# An antibody Fv against the molybdopterin synthase sulfur carrier subunit

The binder covered a patch of sheet, the loops beside it and the C-terminal tail of the molybdopterin synthase sulfur carrier subunit from Xanthomonadales. All structures and binding outcomes here came from computation, not experiment.

Target sequence: MQVDVRYFAELSERAGSDQQRIQLTASTDAAALYARLQAEHGFRFPIQAMRVAVNGRLADWSQALDDGDEVCFLPPFSGG

Starting Fv: VH: EVQLQQSGPELVKPGASVKISCKASGYDFEYSGMNWVKQSHGKNLEWIGLIDSGSGDTRYNQKFKGKATLTVDKSSRTAYMELLSLTSEDSAVYYCARLYIGELGMDVWGAGTTVTVSS VL: DIQMTQTTSSLSASLGDRVTISCRASQDISNKLHWYQQKPDGTVNLLIFYTKIYESGVPSRFSGSGSGTDYSLTISNLEQEDIATYFCQQSGSLPSTFGGGTKLEIK

Co-folded model of the target and the binder:
């Protein structure tokens, strides 16, 4: 299955893009997806400091992802 | 839950100063920003500025430089805005509003503090 | 400064109606556009941030859309509790700026 990831603020700067299409196996949740992308891009925030939205709605990190989902990773405020 | 409690209404004379407080509860105050917003009767909302509640670093709307001073007290989890040299144009409702998700909307607002400047 | 324009300052509609509130930026704000609801008692709630990401508890009858300079908020199946003034706000450039507001009344 495929999902479309959106990055904001510092995450988009580190990823080098504000979006990325990702191929997933079945039974992937938002937390597992973030962990892969965190390892790939070197994101410094743990999920406890962030929020996630799936298809425009704020979601639990344990939410299972489906084909065609848009997943937004929302980093905490950083003043700096 | 998450709350921003603003100090009560102020009736002041021209030329005076006022300091408005905004006490935060229910979240990690130091990992957020605090915005201040002015609402004048019959006018749009105006962004005054933002203070980083952790570092104390500020950003001001140029229109309000010299008028407003933003500070925080981390130990009491309270943000402050001081308005100087008040005139009738400063009569408004002033809101504090939290910025918790970076570069995105102000997700929690205080109830507002009415400042009335009268001779 | 980026000027935000809400050309309609007030709307009157019936319960159950669908209304659309427009917001135009003087330059591209790259979807950094937020919608707020101010109730008659002065209470302000964030409804939608980044054009179409919905804050917790926002009813599904609210929807956001737009890109570039043109954005809109649509409210379907109007309810009495939707009586409020709606403001857009851009955070794409400092200073952050707000639209003039659209007051929604139910006749």

Numbering runs sequentially along each chain. Binder residues are marked VH or VL, and unmarked residues belong to the target.

At the start, VH met the tail around Pro75, Phe77 and Gly79, while VL lay across Phe8, Gly56, Leu58 and Cys72. Both chains reached Arg51 and Leu74. Each design was compared with its parent, the best sequence up to that point.

## CDR-L2 and the neighbouring VH loops

In the model, VL Tyr50Ser with VL Tyr54Trp, both in CDR-L2, appeared to leave the Fv worse at binding. The serine still touched Phe8, and the tryptophan kept the backbone hydrogen bond to Gly56 while adding contact with Gly56 and Arg57. VL Lys52 gained a salt bridge to Glu70, but VH Asp52 lost its bond to Gly79. The new contacts may not have repaid the loss of an aromatic partner for Phe8.

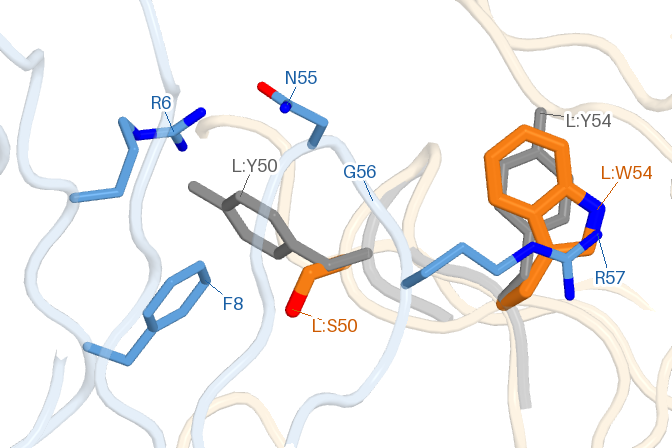
VL Tyr54Trp and VL Tyr50Ser near Phe8, Gly56 and Arg57, with old side chains gray, new ones orange and target residues blue. In every panel, a dashed line is a polar contact in that particular model; the text goes by what most predictions agree on, which may be fewer bonds.

Carrying VH Ile101Leu in CDR-H3 and VL Tyr50Ile, the next design was probably a weaker binder than the parent. The leucine still lay against Arg51 and Leu74, and the isoleucine against Phe8. With the partners unchanged, the contacts did not explain the decline.

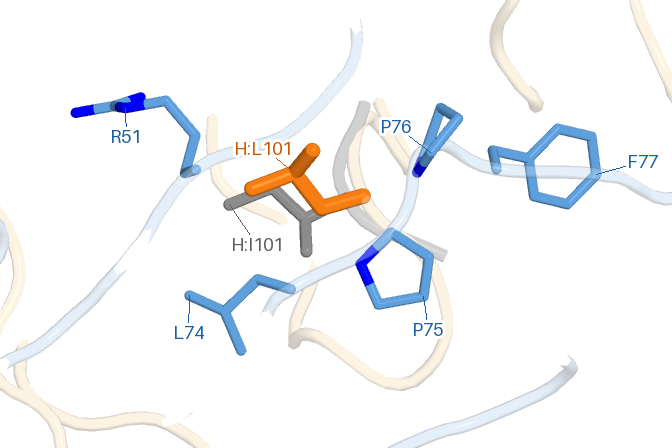
VH Ile101Leu beside Arg51, Leu74 and Pro75.

In the mutant with VH Asp52Met in CDR-H2 and VL Tyr54Met, predicted binding was greatly diminished. The aspartate had rested against Phe77 and hydrogen-bonded to the Gly79 backbone; methionine, lacking a carboxylate, only grazed Phe77. VH Ile101 also left Leu74. These losses apparently outweighed the gains of VL Met54, which kept the backbone bond to Gly56, added one to Leu58 and touched Arg57.

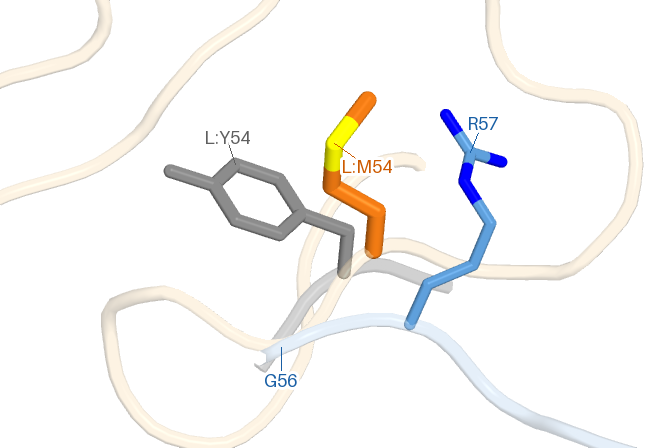
VL Tyr54Met beside Gly56 and Arg57.

When VH Gly33Phe in CDR-H1 and VL Ile53Phe in CDR-L2 were evaluated, the design was predicted to bind far more weakly than the parent. VL Phe53 extended its contact from Cys72 to Ala53 and Gly56, but VH Phe33 engaged Phe77 no better than glycine had. VH Asp52 lost Phe77 and Gly79, and VH Gly102 lost its backbone bond to Pro75. Although VH Arg59 picked up Gly79, the pattern suggested that added bulk had displaced the tail.

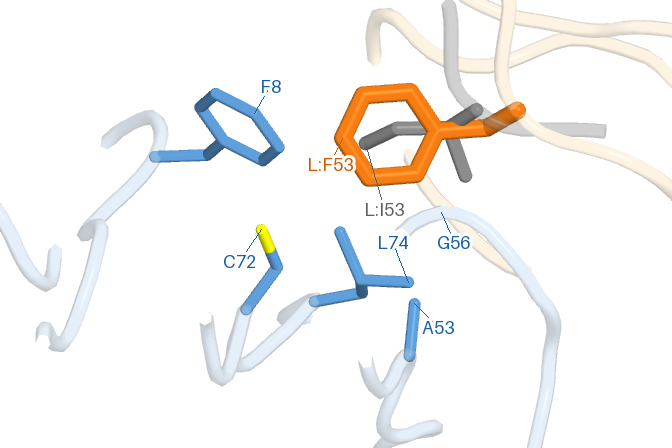
VL Ile53Phe near Ala53, Gly56 and Cys72.

VH Glu103Phe in CDR-H3, together with VL Tyr50Thr, probably made a worse binder. The new phenylalanine reached Phe8, where the glutamate had made no lasting contact, but the threonine gave up that same ring. Along the tail, CDR-H1 gained bonds to Ser78 while VH Asp52 lost its bond to Gly79. Approaching Phe8 from VH seemed not to replace the tyrosine.

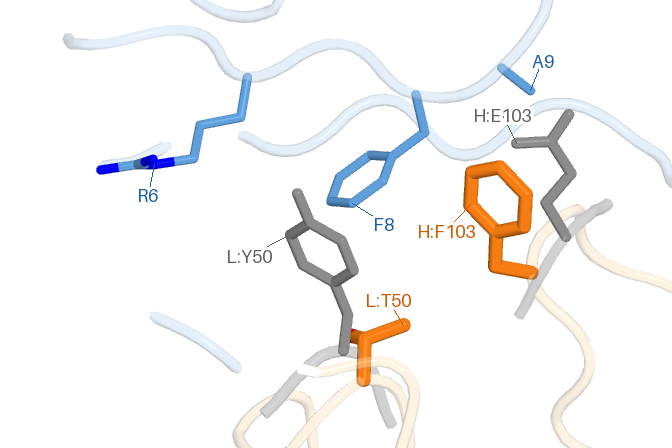
VH Glu103Phe and VL Tyr50Thr near Arg6, Phe8 and Ala9.

## Around target Phe77

As a result of VH Asp52Phe and the CDR-H3 substitution VH Leu104Met, predicted affinity was lost relative to the parent. Phenylalanine maintained contact with Phe77 but could not hydrogen-bond to Gly79, and methionine dropped the leucine's faint contacts with Phe8 and Leu74. As with the earlier methionine at VH 52, losing the polar link to the tail was a plausible cost.

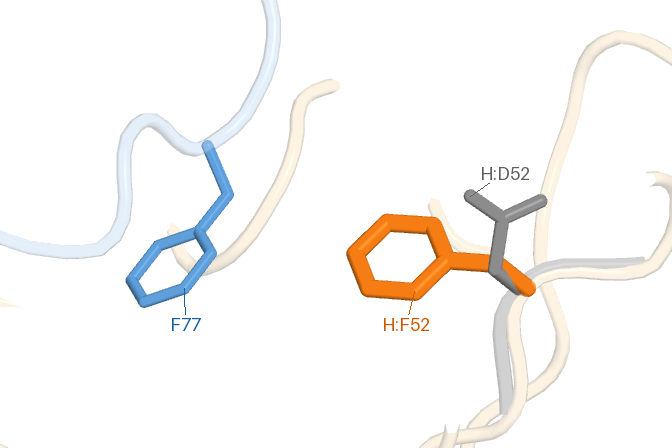
VH Asp52Phe beside Phe77, with the old binder laid onto the new pose.

In the model, VH Ser32Ala in CDR-H1 and VH Leu99Glu in CDR-H3 appeared to improve binding, and this design became the parent. The alanine brushed Phe77 as serine had, and the glutamate, like leucine, lay against it, presumably through its methylene groups. VH Tyr31 gained a backbone bond to Phe77 and VH Tyr100 reached Pro76, while VH Ile101 lost Arg51 and VH Gly102 its bond to Pro75. The benefit may have come from reseating the tail, but neither substitution could be credited alone.

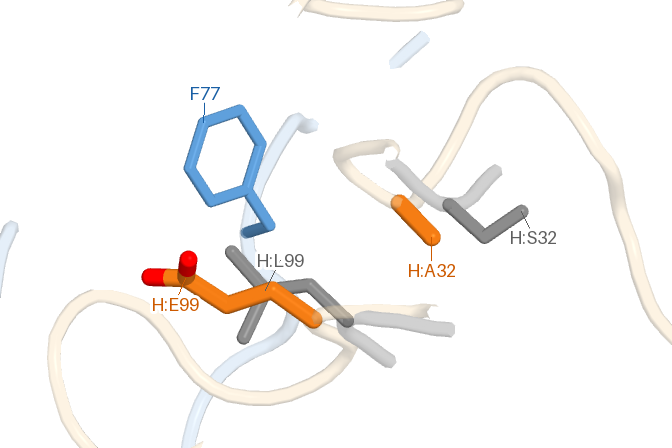
VH Leu99Glu and VH Ser32Ala around Phe77.

Carrying VH Tyr31Leu and VH Gly33Trp, both in CDR-H1, the Fv was probably a much weaker binder than its new parent. The tyrosine had covered Ala49, Pro76 and Gly79 and made backbone bonds to Phe77 and Ser78; leucine merely skimmed the latter pair. Tryptophan did reach Phe77, but VH Leu50 and VH Asp52 lost it, suggesting again that a large ring at VH 33 crowded its neighbours.

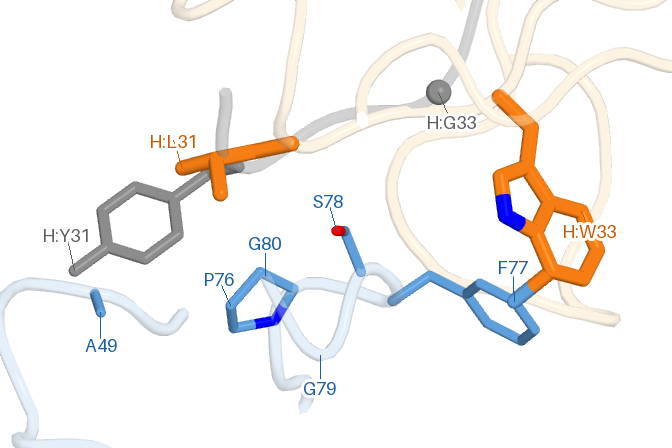
VH Tyr31Leu and VH Gly33Trp with Ala49 and the tail from Pro76 to Gly80.

In the mutant with VL Tyr50Ser and VL Ile53Asp, computed binding was sharply diminished. In this parent the tyrosine lay against Arg6 and Phe8 and hydrogen-bonded to Arg6, all of which serine gave up. Aspartate traded the isoleucine's contact with Gly56 and Cys72 for a glancing approach to Arg6 and Gly56, and VL Phe49 left Leu74. A small polar residue and a charge probably suited this largely nonpolar patch poorly.

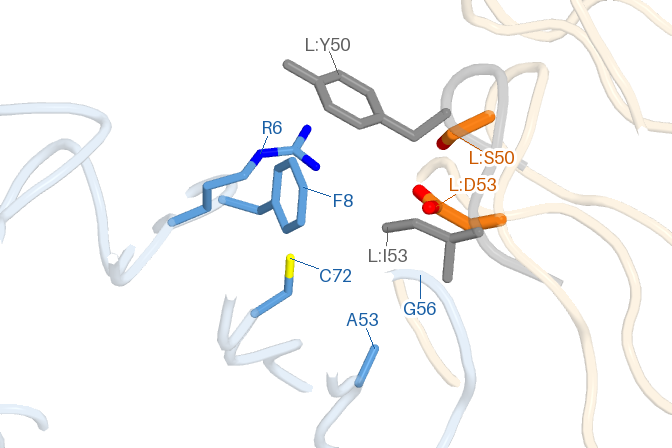
VL Ile53Asp and VL Tyr50Ser near Arg6, Phe8, Gly56 and Cys72.

On evaluation, VH Gly33Ala with VH Gly102Phe in CDR-H3 was predicted to bind more strongly than the parent, and both were carried forward. The alanine's methyl group settled against Phe77, apparently fitting where large rings had not. Phenylalanine turned the glycine's marginal contacts into firm ones with Ala9 and Phe77 and restored the backbone bond to Pro75. VH Ile101 regained Arg51 and VL Phe49 met Leu58, though VL Ile53 slipped from Cys72. Fuller burial of Phe77 was a likely explanation.

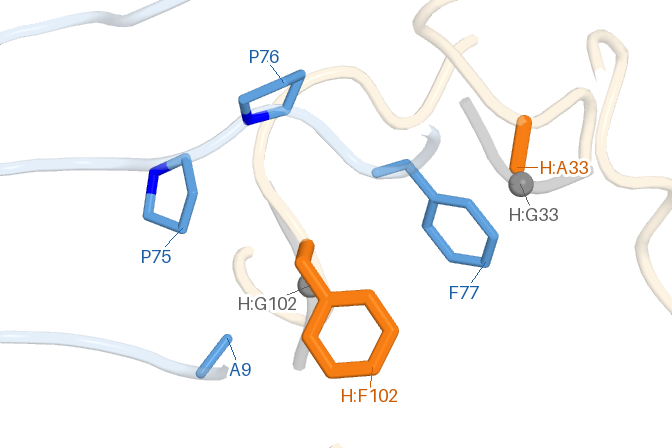
VH Gly102Phe and VH Gly33Ala near Ala9, Pro75 and Phe77.

VH Leu50Arg in CDR-H2, paired with VL Tyr54Ser, was probably a neutral change and was not kept. Arginine lay against Phe77 as leucine had, perhaps using its aliphatic stem. Serine retained the backbone bond to Gly56 and the contact with Arg57, and added hydrogen bonds to Arg57 and Leu58. Either both positions were tolerant or their effects cancelled.

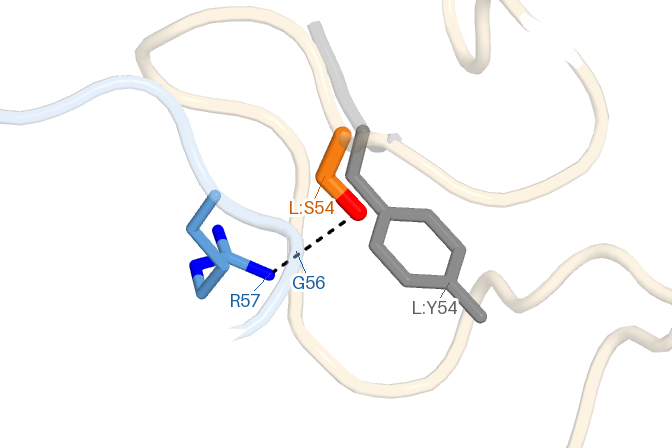
VL Tyr54Ser beside Gly56 and Arg57.

With VH Glu99Ile and the reversion VH Phe102Gly, predicted affinity fell. Isoleucine only brushed Phe77, where glutamate had sat closely. Glycine surrendered the firm contacts with Ala9 and Phe77 and the bond to Pro75, and VH Tyr100 left Arg51. Both substitutions uncovered Phe77, so either could have contributed.

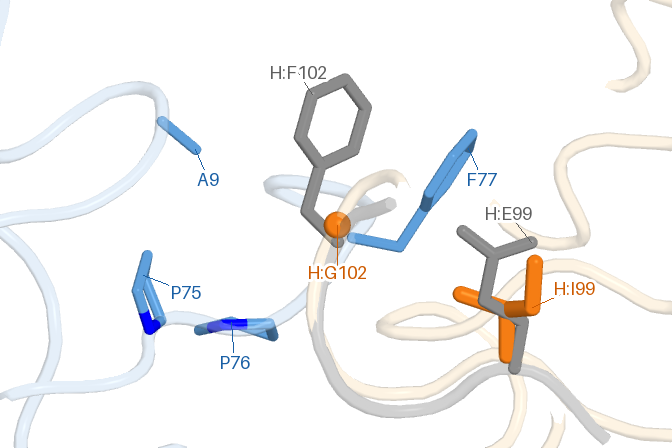
VH Phe102Gly and VH Glu99Ile near Ala9, Pro75 and Phe77.

## The tail and the rim of the interface

In the model, VH Glu30Gly in CDR-H1 and VL Ser56Thr in CDR-L2 appeared to make the Fv a better binder, and it became the parent. The glutamate had hovered near Ser78 and Gly80, whereas glycine formed a backbone hydrogen bond to Ser78. Threonine, like serine, only grazed Leu58. Removing an acid near the target's C-terminal carboxylate may have helped, although the substitutions were not tested separately.

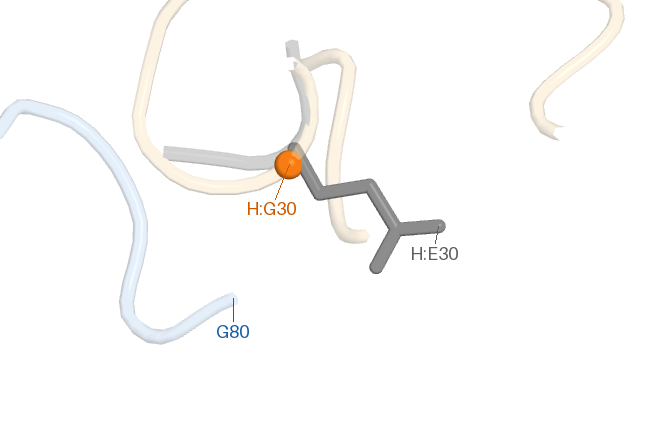
VH Glu30Gly near Gly80.

Carrying VH Ala32His and VL Lys52Asn in CDR-L2, the design was probably weaker than the parent. Histidine reached Pro76, where alanine had lightly touched Phe77 and Ser78, while asparagine stayed as marginal to Gly56 as lysine had been. VL Glu55 gained a salt bridge to Arg51, but VH Tyr31 and VH Tyr100 lost contact with Ala49, and VH Ile101 with Arg51. The larger residue at VH 32 may have pushed these loops away.

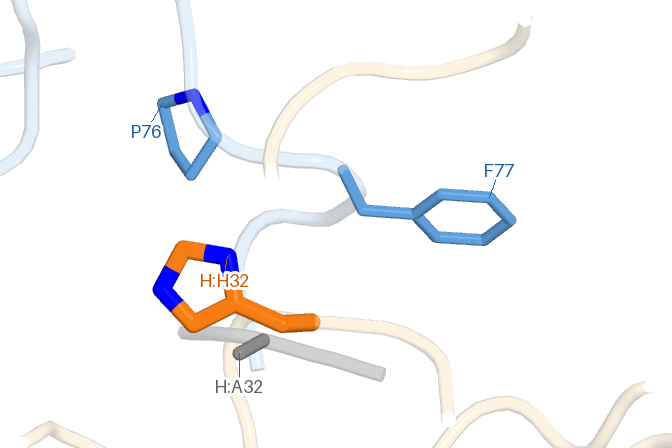
VH Ala32His beside Pro76 and Phe77.

In the mutant reverting both VH Phe102Gly and VL Thr56Ser, modelled binding was diminished. Glycine again lost the hold on Ala9 and Phe77 and the bond to Pro75, while the faint contact of VL 56 with Leu58 persisted. This pointed to the phenylalanine as the more likely cause, without isolating it.

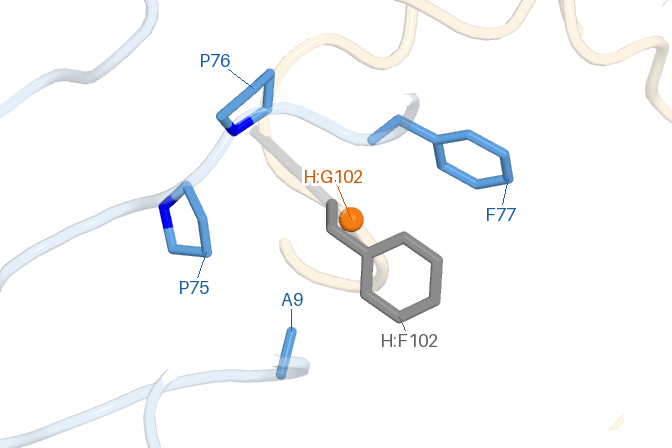
VH Phe102Gly near Ala9, Pro75 and Phe77.

Evaluated together, VH Gly30His and VH Arg98Asp in CDR-H3 were predicted to bind about as strongly as the parent, which was retained. Histidine kept the backbone bond to Ser78, so that bond did not require glycine. Aspartate removed a positive charge close to Arg51 but formed no lasting contact, and VH Tyr31 lost Gly79 and Gly80. Any electrostatic relief may have been offset along the tail.

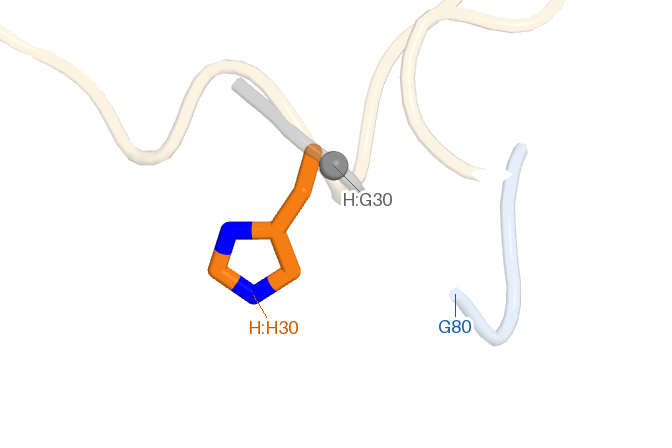
VH Gly30His near Gly80.

VL Ile53Val with VL Thr56Leu probably gave a worse binder. Valine settled against Gly56, where isoleucine had loosely spanned Ala53, Gly56 and Cys72. Leucine made firmer contact with Leu58 than threonine had, and VL Tyr54 gained a backbone bond there. These apparent gains left the decline unexplained.

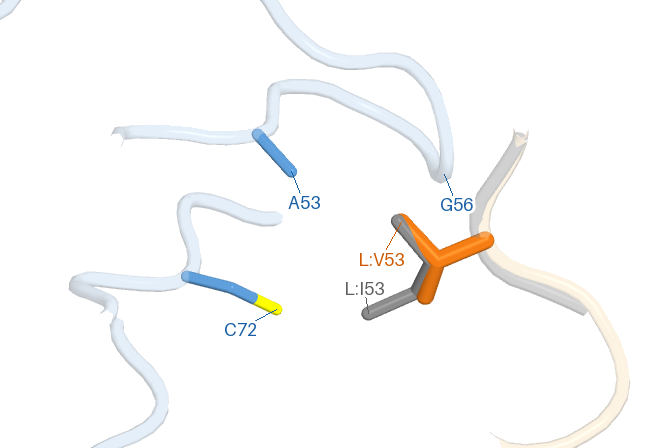
VL Ile53Val near Ala53, Gly56 and Cys72.

## The interface as a whole

The best design carried VH Glu30Gly, VH Ser32Ala, VH Gly33Ala, VH Leu99Glu, VH Gly102Phe and VL Ser56Thr. It was predicted to bind far better than the starting Fv, with a confidently modelled interface.

Its sequence: VH: EVQLQQSGPELVKPGASVKISCKASGYDFGYAAMNWVKQSHGKNLEWIGLIDSGSGDTRYNQKFKGKATLTVDKSSRTAYMELLSLTSEDSAVYYCAREYIFELGMDVWGAGTTVTVSS VL: DIQMTQTTSSLSASLGDRVTISCRASQDISNKLHWYQQKPDGTVNLLIFYTKIYETGVPSRFSGSGSGTDYSLTISNLEQEDIATYFCQQSGSLPSTFGGGTKLEIK

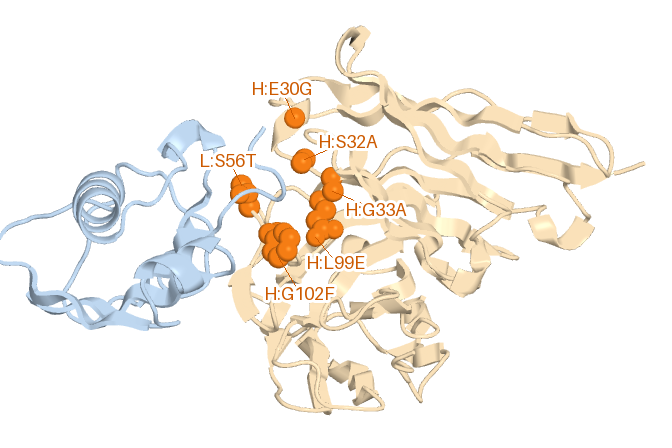
The whole final complex, with the target pale blue, the binder pale orange and side chains that differ from the start as orange spheres.

Because substitutions always came in pairs, preferences at single positions remain inferences. The predictions favored, above all, enclosing Phe77 without crowding it: alanine at VH 33, an aromatic ring at VH 102 that also reached Ala9, glutamate at VH 99, and leucine or possibly arginine at VH 50. They also favored holding the tail by hydrogen bonds, through the backbones of VH 30, 31, 100 and 102 and through VH Asp52, which finally bonded to Ser78. VH Tyr31 and VH Tyr100 supplied broad rings over Ala49 and Pro76.

On the sheet, the predictions favored tyrosine at VL 50 against Phe8 and isoleucine at VL 53, with hydrophobic cover of Leu74 from VH Ile101 and VL Phe49. The backbone bond from VL 54 to Gly56 survived every side chain tried there.

The models argued against bulky residues at VH 32 and 33, hydrophobic replacements for VH Asp52, glycine at VH 102, and smaller residues in place of VH Tyr31 or VL Tyr50. Extra contacts around Gly56, Arg57 and Leu58 were not enough on their own to improve predicted binding.